# Mutating a nanobody against a Corynebacterium DUF5318 protein

The target is a DUF5318 domain-containing protein from Corynebacterium: MAYKHVVSHAWERAQHLRQLRAGQLQREEVCDADFLLRAAAEHHGVAMQQDCPICGGPLTLTRWIYGDNLGRRSGSARSEQEIADLVAEGLEFTVHNVEVCRECRWNHLIRAATACAAC

The starting nanobody, numbered sequentially along its chain: QVQLQESGGGLVQAGGSLRLSCAASGRTYNIAIMGWFRQAPGKEREFVTAIMALPTYRNYADSVKGRFTISRDNAKNTAYLQMNSLKPEDTAVYYCAGGSSSGWDTIKDYSYWGQGTQVTVSS

In silico complex, binder last:
Amino acid sequence: MAYKHVVSHAWERAQHLRQLRAGQLQREEVCDADFLLRAAAEHHGVAMQQDCPICGGPLTLTRWIYGDNLGRRSGSARSEQEIADLVAEGLEFTVHNVEVCRECRWNHLIRAATACAAC
Amino acid sequence: QVQLQESGGGLVQAGGSLRLSCAASGRTYNIAIMGWFRQAPGKEREFVTAIMALPTYRNYADSVKGRFTISRDNAKNTAYLQMNSLKPEDTAVYYCAGGSSSGWDTIKDYSYWGQGTQVTVSS
Repeated sequence: MAYKHVVSHAWERAQHLRQLRAGQLQREEVCDADFLLRAAAEHHGVAMQQDCPICGGPLTLTRWIYGDNLGRRSGSARSEQEIADLVAEGLEFTVHNVEVCRECRWNHLIRAATACAAC
Repeated sequence: QVQLQESGGGLVQAGGSLRLSCAASGRTYNIAIMGWFRQAPGKEREFVTAIMALPTYRNYADSVKGRFTISRDNAKNTAYLQMNSLKPEDTAVYYCAGGSSSGWDTIKDYSYWGQGTQVTVSS
């Protein structure tokens, strides 16, 4: 399995953090992880080395899959192994890597890519 | 197939406010991001704002930042655009868009489009 068309969202993340520190964004605008995202972090999440940029708590990575060829599986959180299994079925689809803090509900997209067989 | 329907457009005086809605129906699980674009007479369609369905983050064009706020109700598959401090240069047809792309600020990032709603801001 491989990833292609990788887009980093690190710049947007840094910009939002600068805006928050400057008072141009409020904490409530970025600490709004909803129930589904928090549940995915708990059950499918992987611990990150970075701590939450807002509260210093543990930060969790979640993976979300999207594609017309996924049917009802589109819009769901998946483990890396589950993504690999779907690729092995011959599917190609978008994966969004989203960080979540379960303590303060900070969340941000950090990377988007296309999951594919050997590219 | 996803259908997007805009509502809430109209005529408003400069300095006024409008709230646009975009309701998504059909295979809405294919929508990772919802956005708004606008097209003024004689100009190209331009990015205004976008919100991810999951995770919850927002991006704004510089020209609307601080005046426009995008929000979503995932239970209703609906995005909202609150437009405050409206100016005559905000006059345009506003299009709702939905997509599952890696990007968010270009027309190519979006697969589904509404028919548009007219917003007119008079002096």

All structures and binding outcomes here were predicted by computation, and none was measured.

## 1. p.Ser101Gly

In the starting design, the first parent, CDR3 residue Ser101 hydrogen-bonded through its backbone to target His96. The predicted binding call for p.Ser101Gly was a large loss, so the parent stayed. The variant could not be placed reliably on the target. Glycine's flexibility may have loosened the backbone that made this bond.

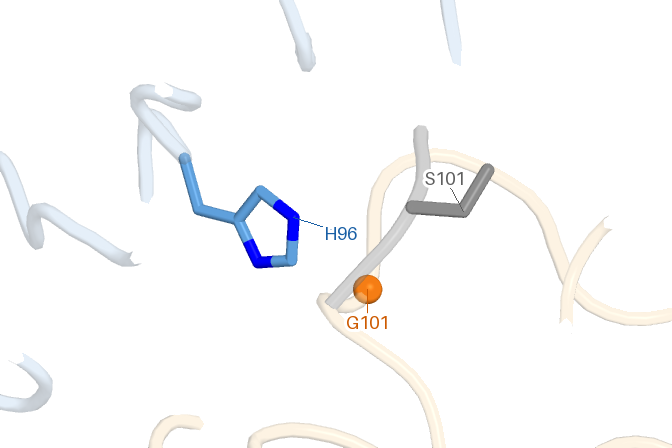
p.Ser101Gly laid onto the parent's pose near His96, with the old side chain gray, the new residue orange and the target blue. The close-ups each come from a single predicted structure, whose polar contacts are dashed; the description keeps to bonds found in a majority of the models.

## 2. p.Asn30Ser

Asn30, in CDR1, hydrogen-bonded to target Asp68 and Ser74. Carrying p.Asn30Ser, the binder was predicted to interact far more weakly than the parent, which was kept. No trustworthy pose emerged, leaving no contacts to explain the loss.

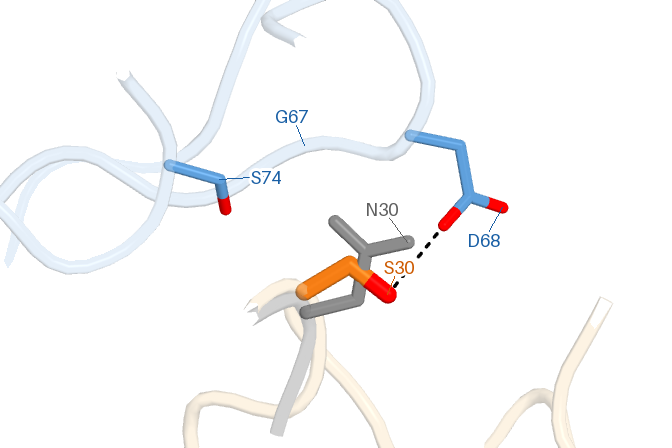
p.Asn30Ser with target Gly67, Asp68 and Ser74.

## 3. p.Pro55Val

Pro55, in CDR2, rested against target Val98. Tighter binding was computed for p.Pro55Val, and it became the parent. Val55 lay against target Asn107, and the binder's Tyr57 gained contacts with target His9 and Glu12, though some others disappeared. Removing proline's ring may have let the loop settle better against the target's strands.

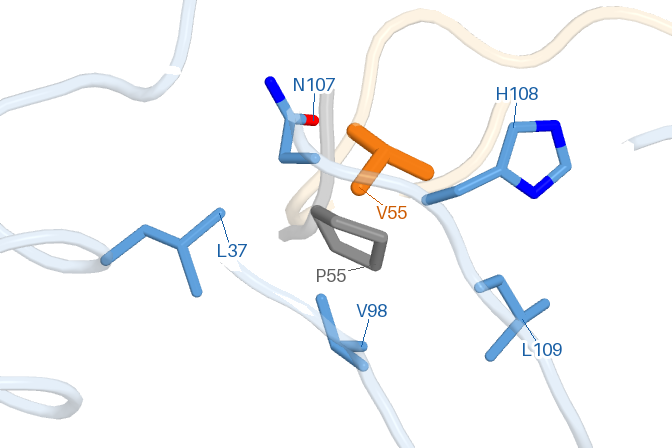
p.Pro55Val with target Leu37, Val98, Asn107, His108 and Leu109.

## 4. p.Tyr57Thr

Tyr57, in CDR2, touched target His9, Glu12 and His16, hydrogen-bonding to Glu12. Modelled in complex, the p.Tyr57Thr variant seemed no different as a binder and was not retained. Thr57 instead met target His108 and Leu109, hydrogen-bonding to the latter's backbone. In this parent, the exchanged contacts apparently balanced.

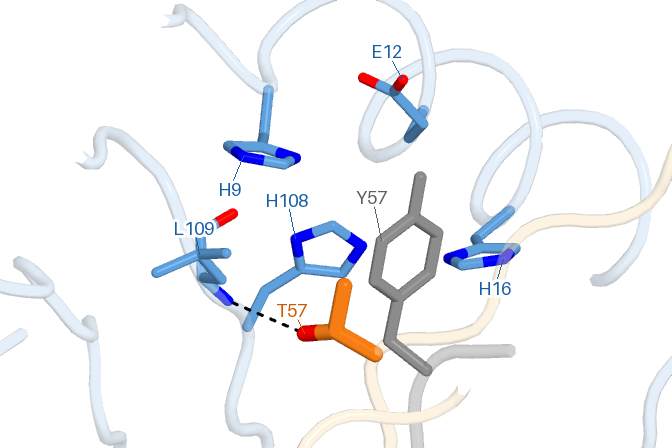
p.Tyr57Thr with target His9, Glu12, His16, His108 and Leu109.

## 5. p.Ser102Trp

Ser102, in CDR3, hydrogen-bonded to the backbone of target His5 and touched Val7 and Ala112. The p.Ser102Trp variant lost predicted affinity and was dropped. Trp102 kept both nonpolar contacts but not the bond, while the binder's Tyr57 lost its bond to target Glu12. The bulky ring may have nudged the binder out of position.

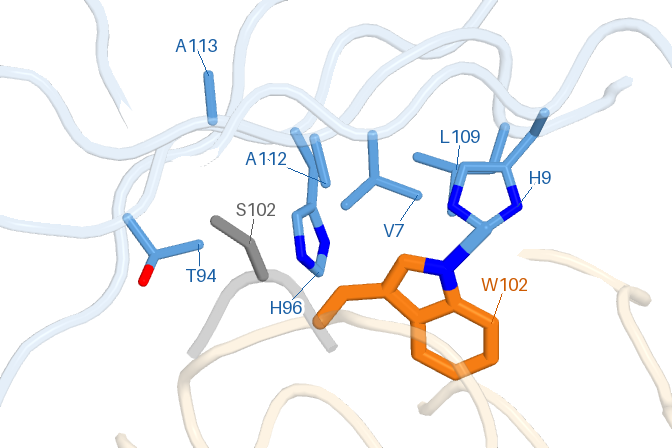
p.Ser102Trp with target residues including Val7, His9, Ala112 and Ala113.

## 6. p.Ser101Asn

In this parent, Ser101 only grazed target Thr94 and His96. The predicted call for p.Ser101Asn was no change, and serine stayed. Asn101 made a backbone hydrogen bond to target His96, suggesting that either small polar residue could support the loop.

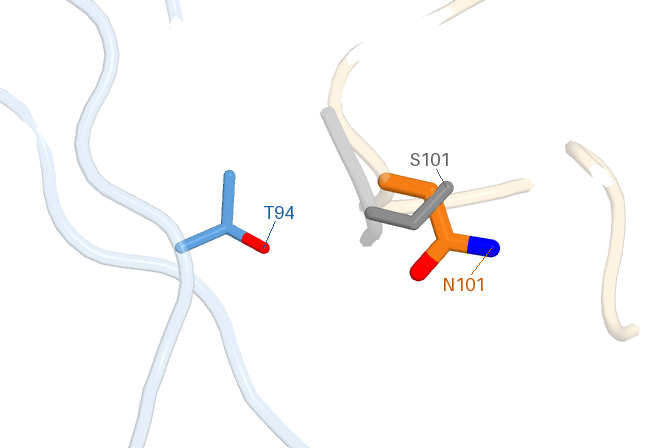
p.Ser101Asn with target Thr94.

## 7. p.Thr56Ser/p.Ser102Thr

Thr56, in CDR2, touched and hydrogen-bonded to target Asp32, while Ser102 contacted target His5, Val7 and Ala112. Carrying p.Thr56Ser/p.Ser102Thr, the binder formed a stronger predicted interaction than the parent, and both mutations were carried forward.

Ser56 kept the bond to Asp32, and Thr102 nestled against target Ala112 and Ala113. Threonine's extra methyl group plausibly suited these alanines, but neither mutation was tested alone, so neither can take the credit.

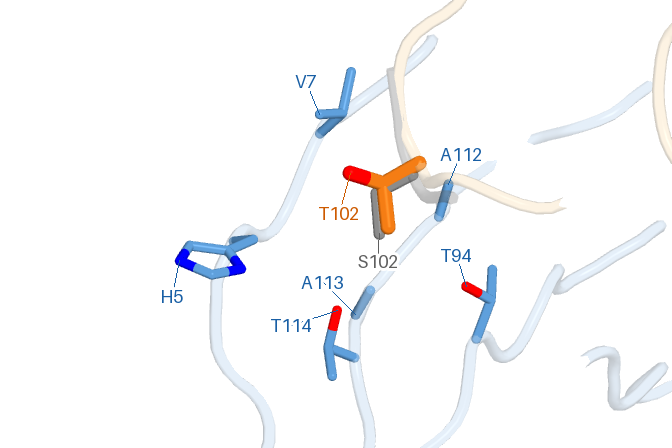
p.Ser102Thr with target residues including Val7, Ala112 and Ala113.

## 8. p.Tyr57Thr

In the new parent, Tyr57 leaned on target Glu12 and His16 without hydrogen-bonding to either. Tighter binding was computed for p.Tyr57Thr, which joined the parent. Thr57 again touched target His108 and bonded to the Leu109 backbone, and the binder's Val55 now reached Leu109 too. Tyrosine perhaps had less to give up than in variant 4: a mutation's value can depend on its background.

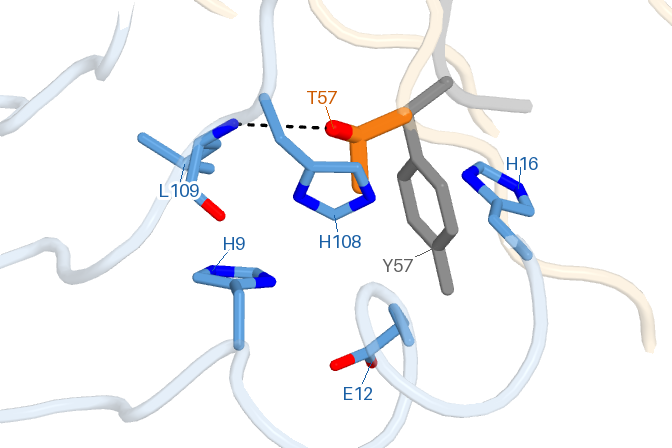
p.Tyr57Thr with target His9, Glu12, His16, His108 and Leu109.

## 9. p.Trp104Leu

Trp104, in CDR3, lay against target His9 and Glu12. Modelled in complex, the p.Trp104Leu variant appeared a stronger binder and became the parent. Leu104 kept both contacts. In CDR2, Met52, Leu54 and Ser56 gained contacts with target His96, Val98 and Val30, respectively, although the binder's Thr102 lost a bond to target His5. The smaller side chain may have let CDR2 sit closer.

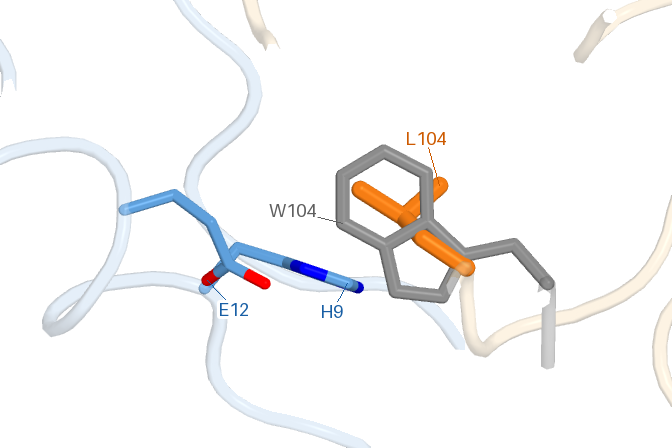
p.Trp104Leu with target His9 and Glu12.

## 10. p.Arg58Tyr

Arg58, in CDR2, touched target His16 and bonded to it through its own backbone. Predicted affinity fell with p.Arg58Tyr, so arginine stayed. Tyr58 still touched and bonded to His16, but binder residues 54 to 56 lost contacts with target Val98, Leu109 and Val30. The rigid ring may have shifted the loop away from them.

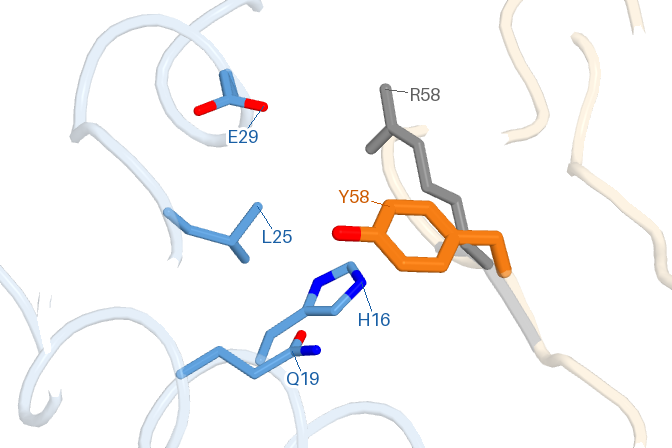
p.Arg58Tyr with target His16, Gln19, Leu25 and Glu29.

## 11. p.Ser56Asn

The binder's Ser56 touched target Val30 and hydrogen-bonded to Asp32, Asn107 and the Glu29 backbone. The predicted call for p.Ser56Asn was no change, and the parent stood. Asn56 preserved most of these contacts and reached target His16, which the binder's Arg58 released. This looked like an even trade.

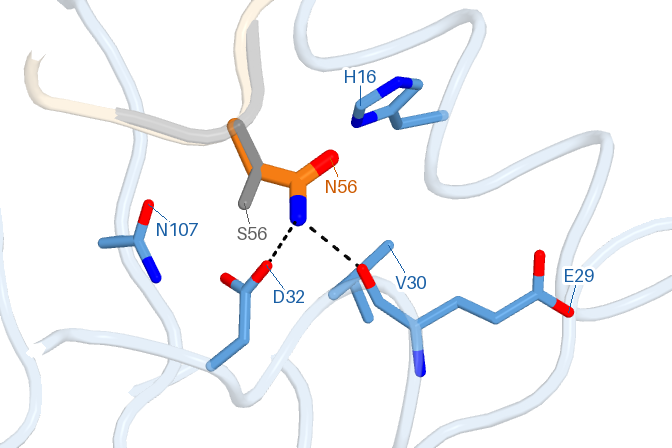
p.Ser56Asn with target His16, Glu29, Val30, Asp32 and Asn107.

## 12. p.Ser100Lys/p.Ser101Phe

In CDR3, Ser100 touched target Tyr66, and the backbones of Ser100 and Ser101 bonded to target Thr94 and His96, respectively. Carrying p.Ser100Lys/p.Ser101Phe, the binder was predicted to interact far more weakly than the parent, and the pair was discarded.

Lys100 formed a salt bridge with target Asp68 and Phe101 touched Thr94, but both backbone bonds vanished. The added bulk probably pushed the loop off the target's strand, though which mutation was responsible is unknown.

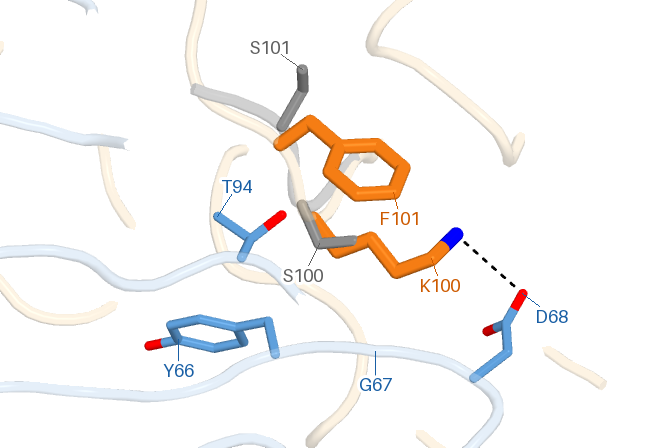
p.Ser100Lys/p.Ser101Phe with target Tyr66, Gly67, Asp68 and Thr94.

## 13. p.Asn30Gln

The binder's Asn30 now hydrogen-bonded to target Asp68, Ser74 and the Gly67 backbone. Essentially unaltered binding was computed for p.Asn30Gln, which was not kept. Gln30 merely brushed target Tyr66, Asp68 and Ser74, so those bonds seemed dispensable in this parent.

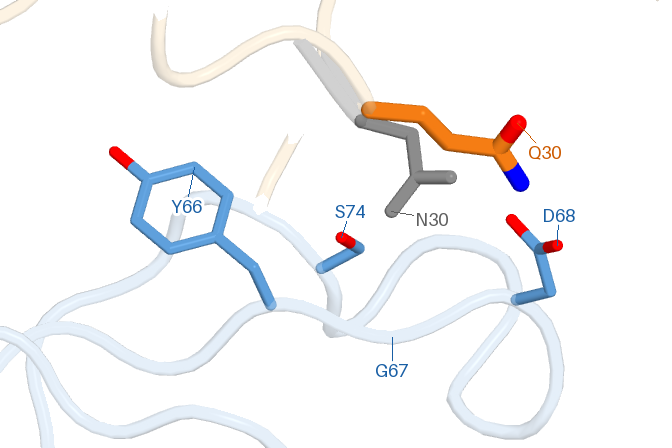
p.Asn30Gln with target Tyr66, Gly67, Asp68 and Ser74.

## 14. p.Ser56Phe

The binder's Ser56 sat among target Glu29, Val30, Asp32 and Asn107. Modelled in complex, the p.Ser56Phe variant seemed no different as a binder, and serine remained. Phe56 kept its backbone bond to Asn107 and spread across target His16, Leu25, Glu29 and Val30. The ring's contacts may have offset the lost side-chain hydrogen bonds.

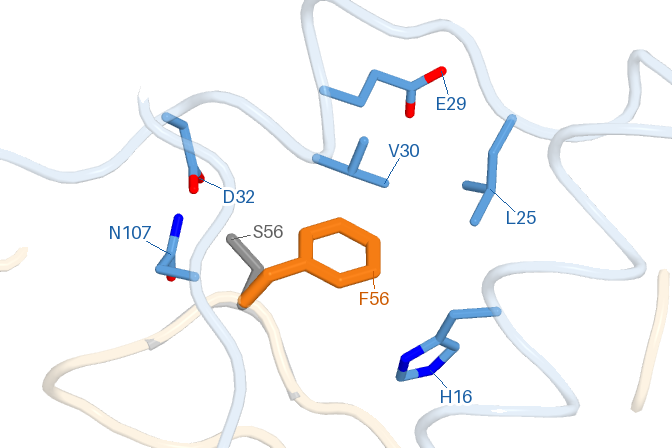
p.Ser56Phe with target His16, Leu25, Glu29, Val30, Asp32 and Asn107.

## 15. p.Ser100Asn

The binder's Ser100 rested on target Tyr66, its backbone bonded to Thr94. Predicted affinity stayed level with p.Ser100Asn, so the parent was kept. Asn100 preserved both interactions, as might be expected of another small polar residue.

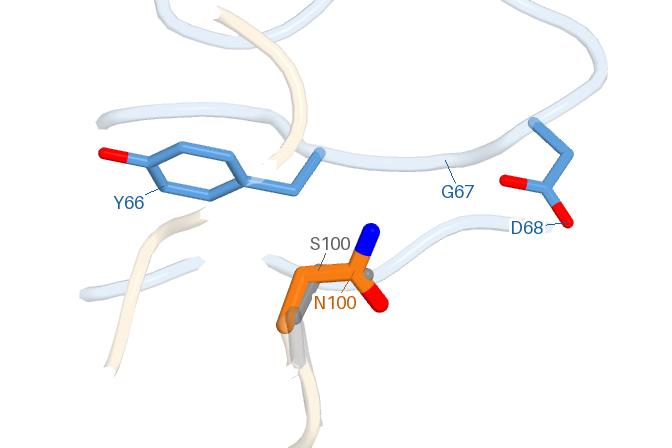
p.Ser100Asn with target Tyr66, Gly67 and Asp68.

## 16. p.Thr102Val

The binder's Thr102 touched target Val7, Ala112 and Ala113, its backbone bonded to His9. The predicted call for p.Thr102Val was no change, and threonine stayed. The similarly shaped valine reproduced these contacts, suggesting that size mattered more than the hydroxyl group.

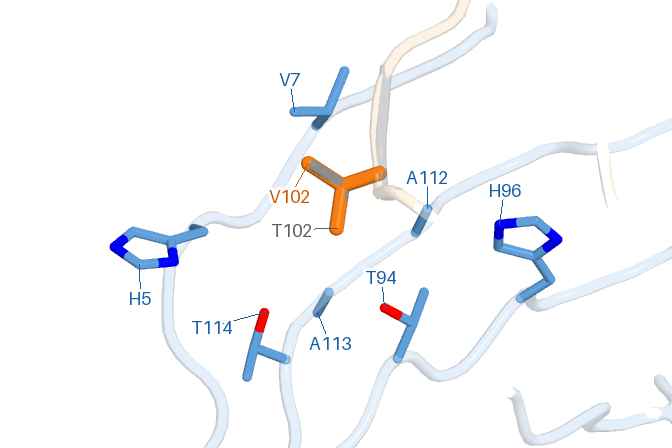
p.Thr102Val with target residues including Val7, Ala112 and Ala113.

## 17. p.Asn30Leu

The binder's Asn30 hydrogen-bonded to target Gly67, Asp68 and Ser74. Carrying p.Asn30Leu, the binder formed a predicted interaction that roughly matched the parent's, and the parent stood. Leu30 only skimmed this loop region, while binder Arg72 gained a salt bridge with target Asp32. Since both leucine and glutamine were tolerated, lost hydrogen bonds alone seem unlikely to explain serine's result in the starting design.

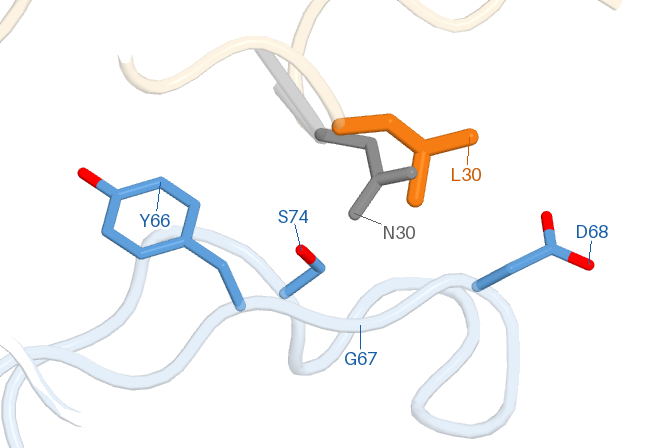
p.Asn30Leu with target Tyr66, Gly67, Asp68 and Ser74.

## What the target wants from a binder

The best design was variant 9, carrying p.Pro55Val/p.Thr56Ser/p.Tyr57Thr/p.Ser102Thr/p.Trp104Leu. It had a confidently modelled interface and was predicted to bind far better than the start.

Its sequence: QVQLQESGGGLVQAGGSLRLSCAASGRTYNIAIMGWFRQAPGKEREFVTAIMALVSTRNYADSVKGRFTISRDNAKNTAYLQMNSLKPEDTAVYYCAGGSSTGLDTIKDYSYWGQGTQVTVSS

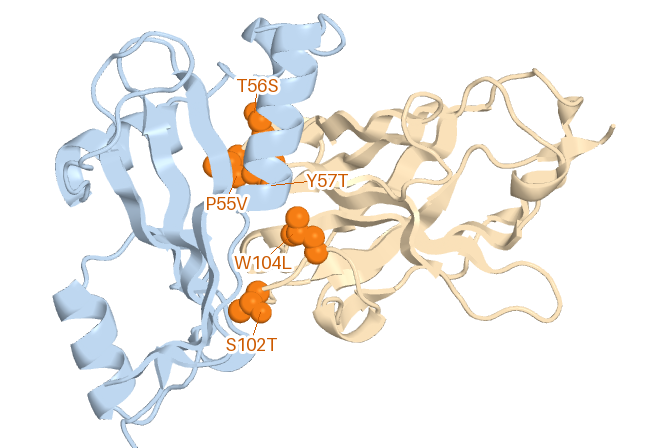
The final complex, with the target pale blue, the binder pale orange and the side chains that differ from the start as orange spheres.

The predictions favor a CDR2 fitted closely to the target's strands. Nonpolar binder residues Met52, Leu54 and Val55 covered target Trp64, His96, Val98 and Leu109, while Thr57, helpful once positions 56 and 102 had changed, bonded to His108 and the Leu109 backbone. Binder position 56 accepted serine, asparagine or phenylalanine, and position 58 preferred arginine to tyrosine beside target His16.

In CDR3, they favor serine or asparagine at 100 and 101, preserving backbone bonds to target Thr94 and His96. Threonine or valine suited 102, against target Val7, Ala112 and Ala113, and leucine was preferred to tryptophan at 104, against target His9 and Glu12. In CDR1, position 30 tolerated asparagine, glutamine or leucine near target Asp68.

The predictions argue against serine at binder position 30, glycine at 101, tryptophan at 102, and lysine at 100 paired with phenylalanine at 101. Overall, they favor modest side chains that leave neighboring contacts and backbone hydrogen bonds in place.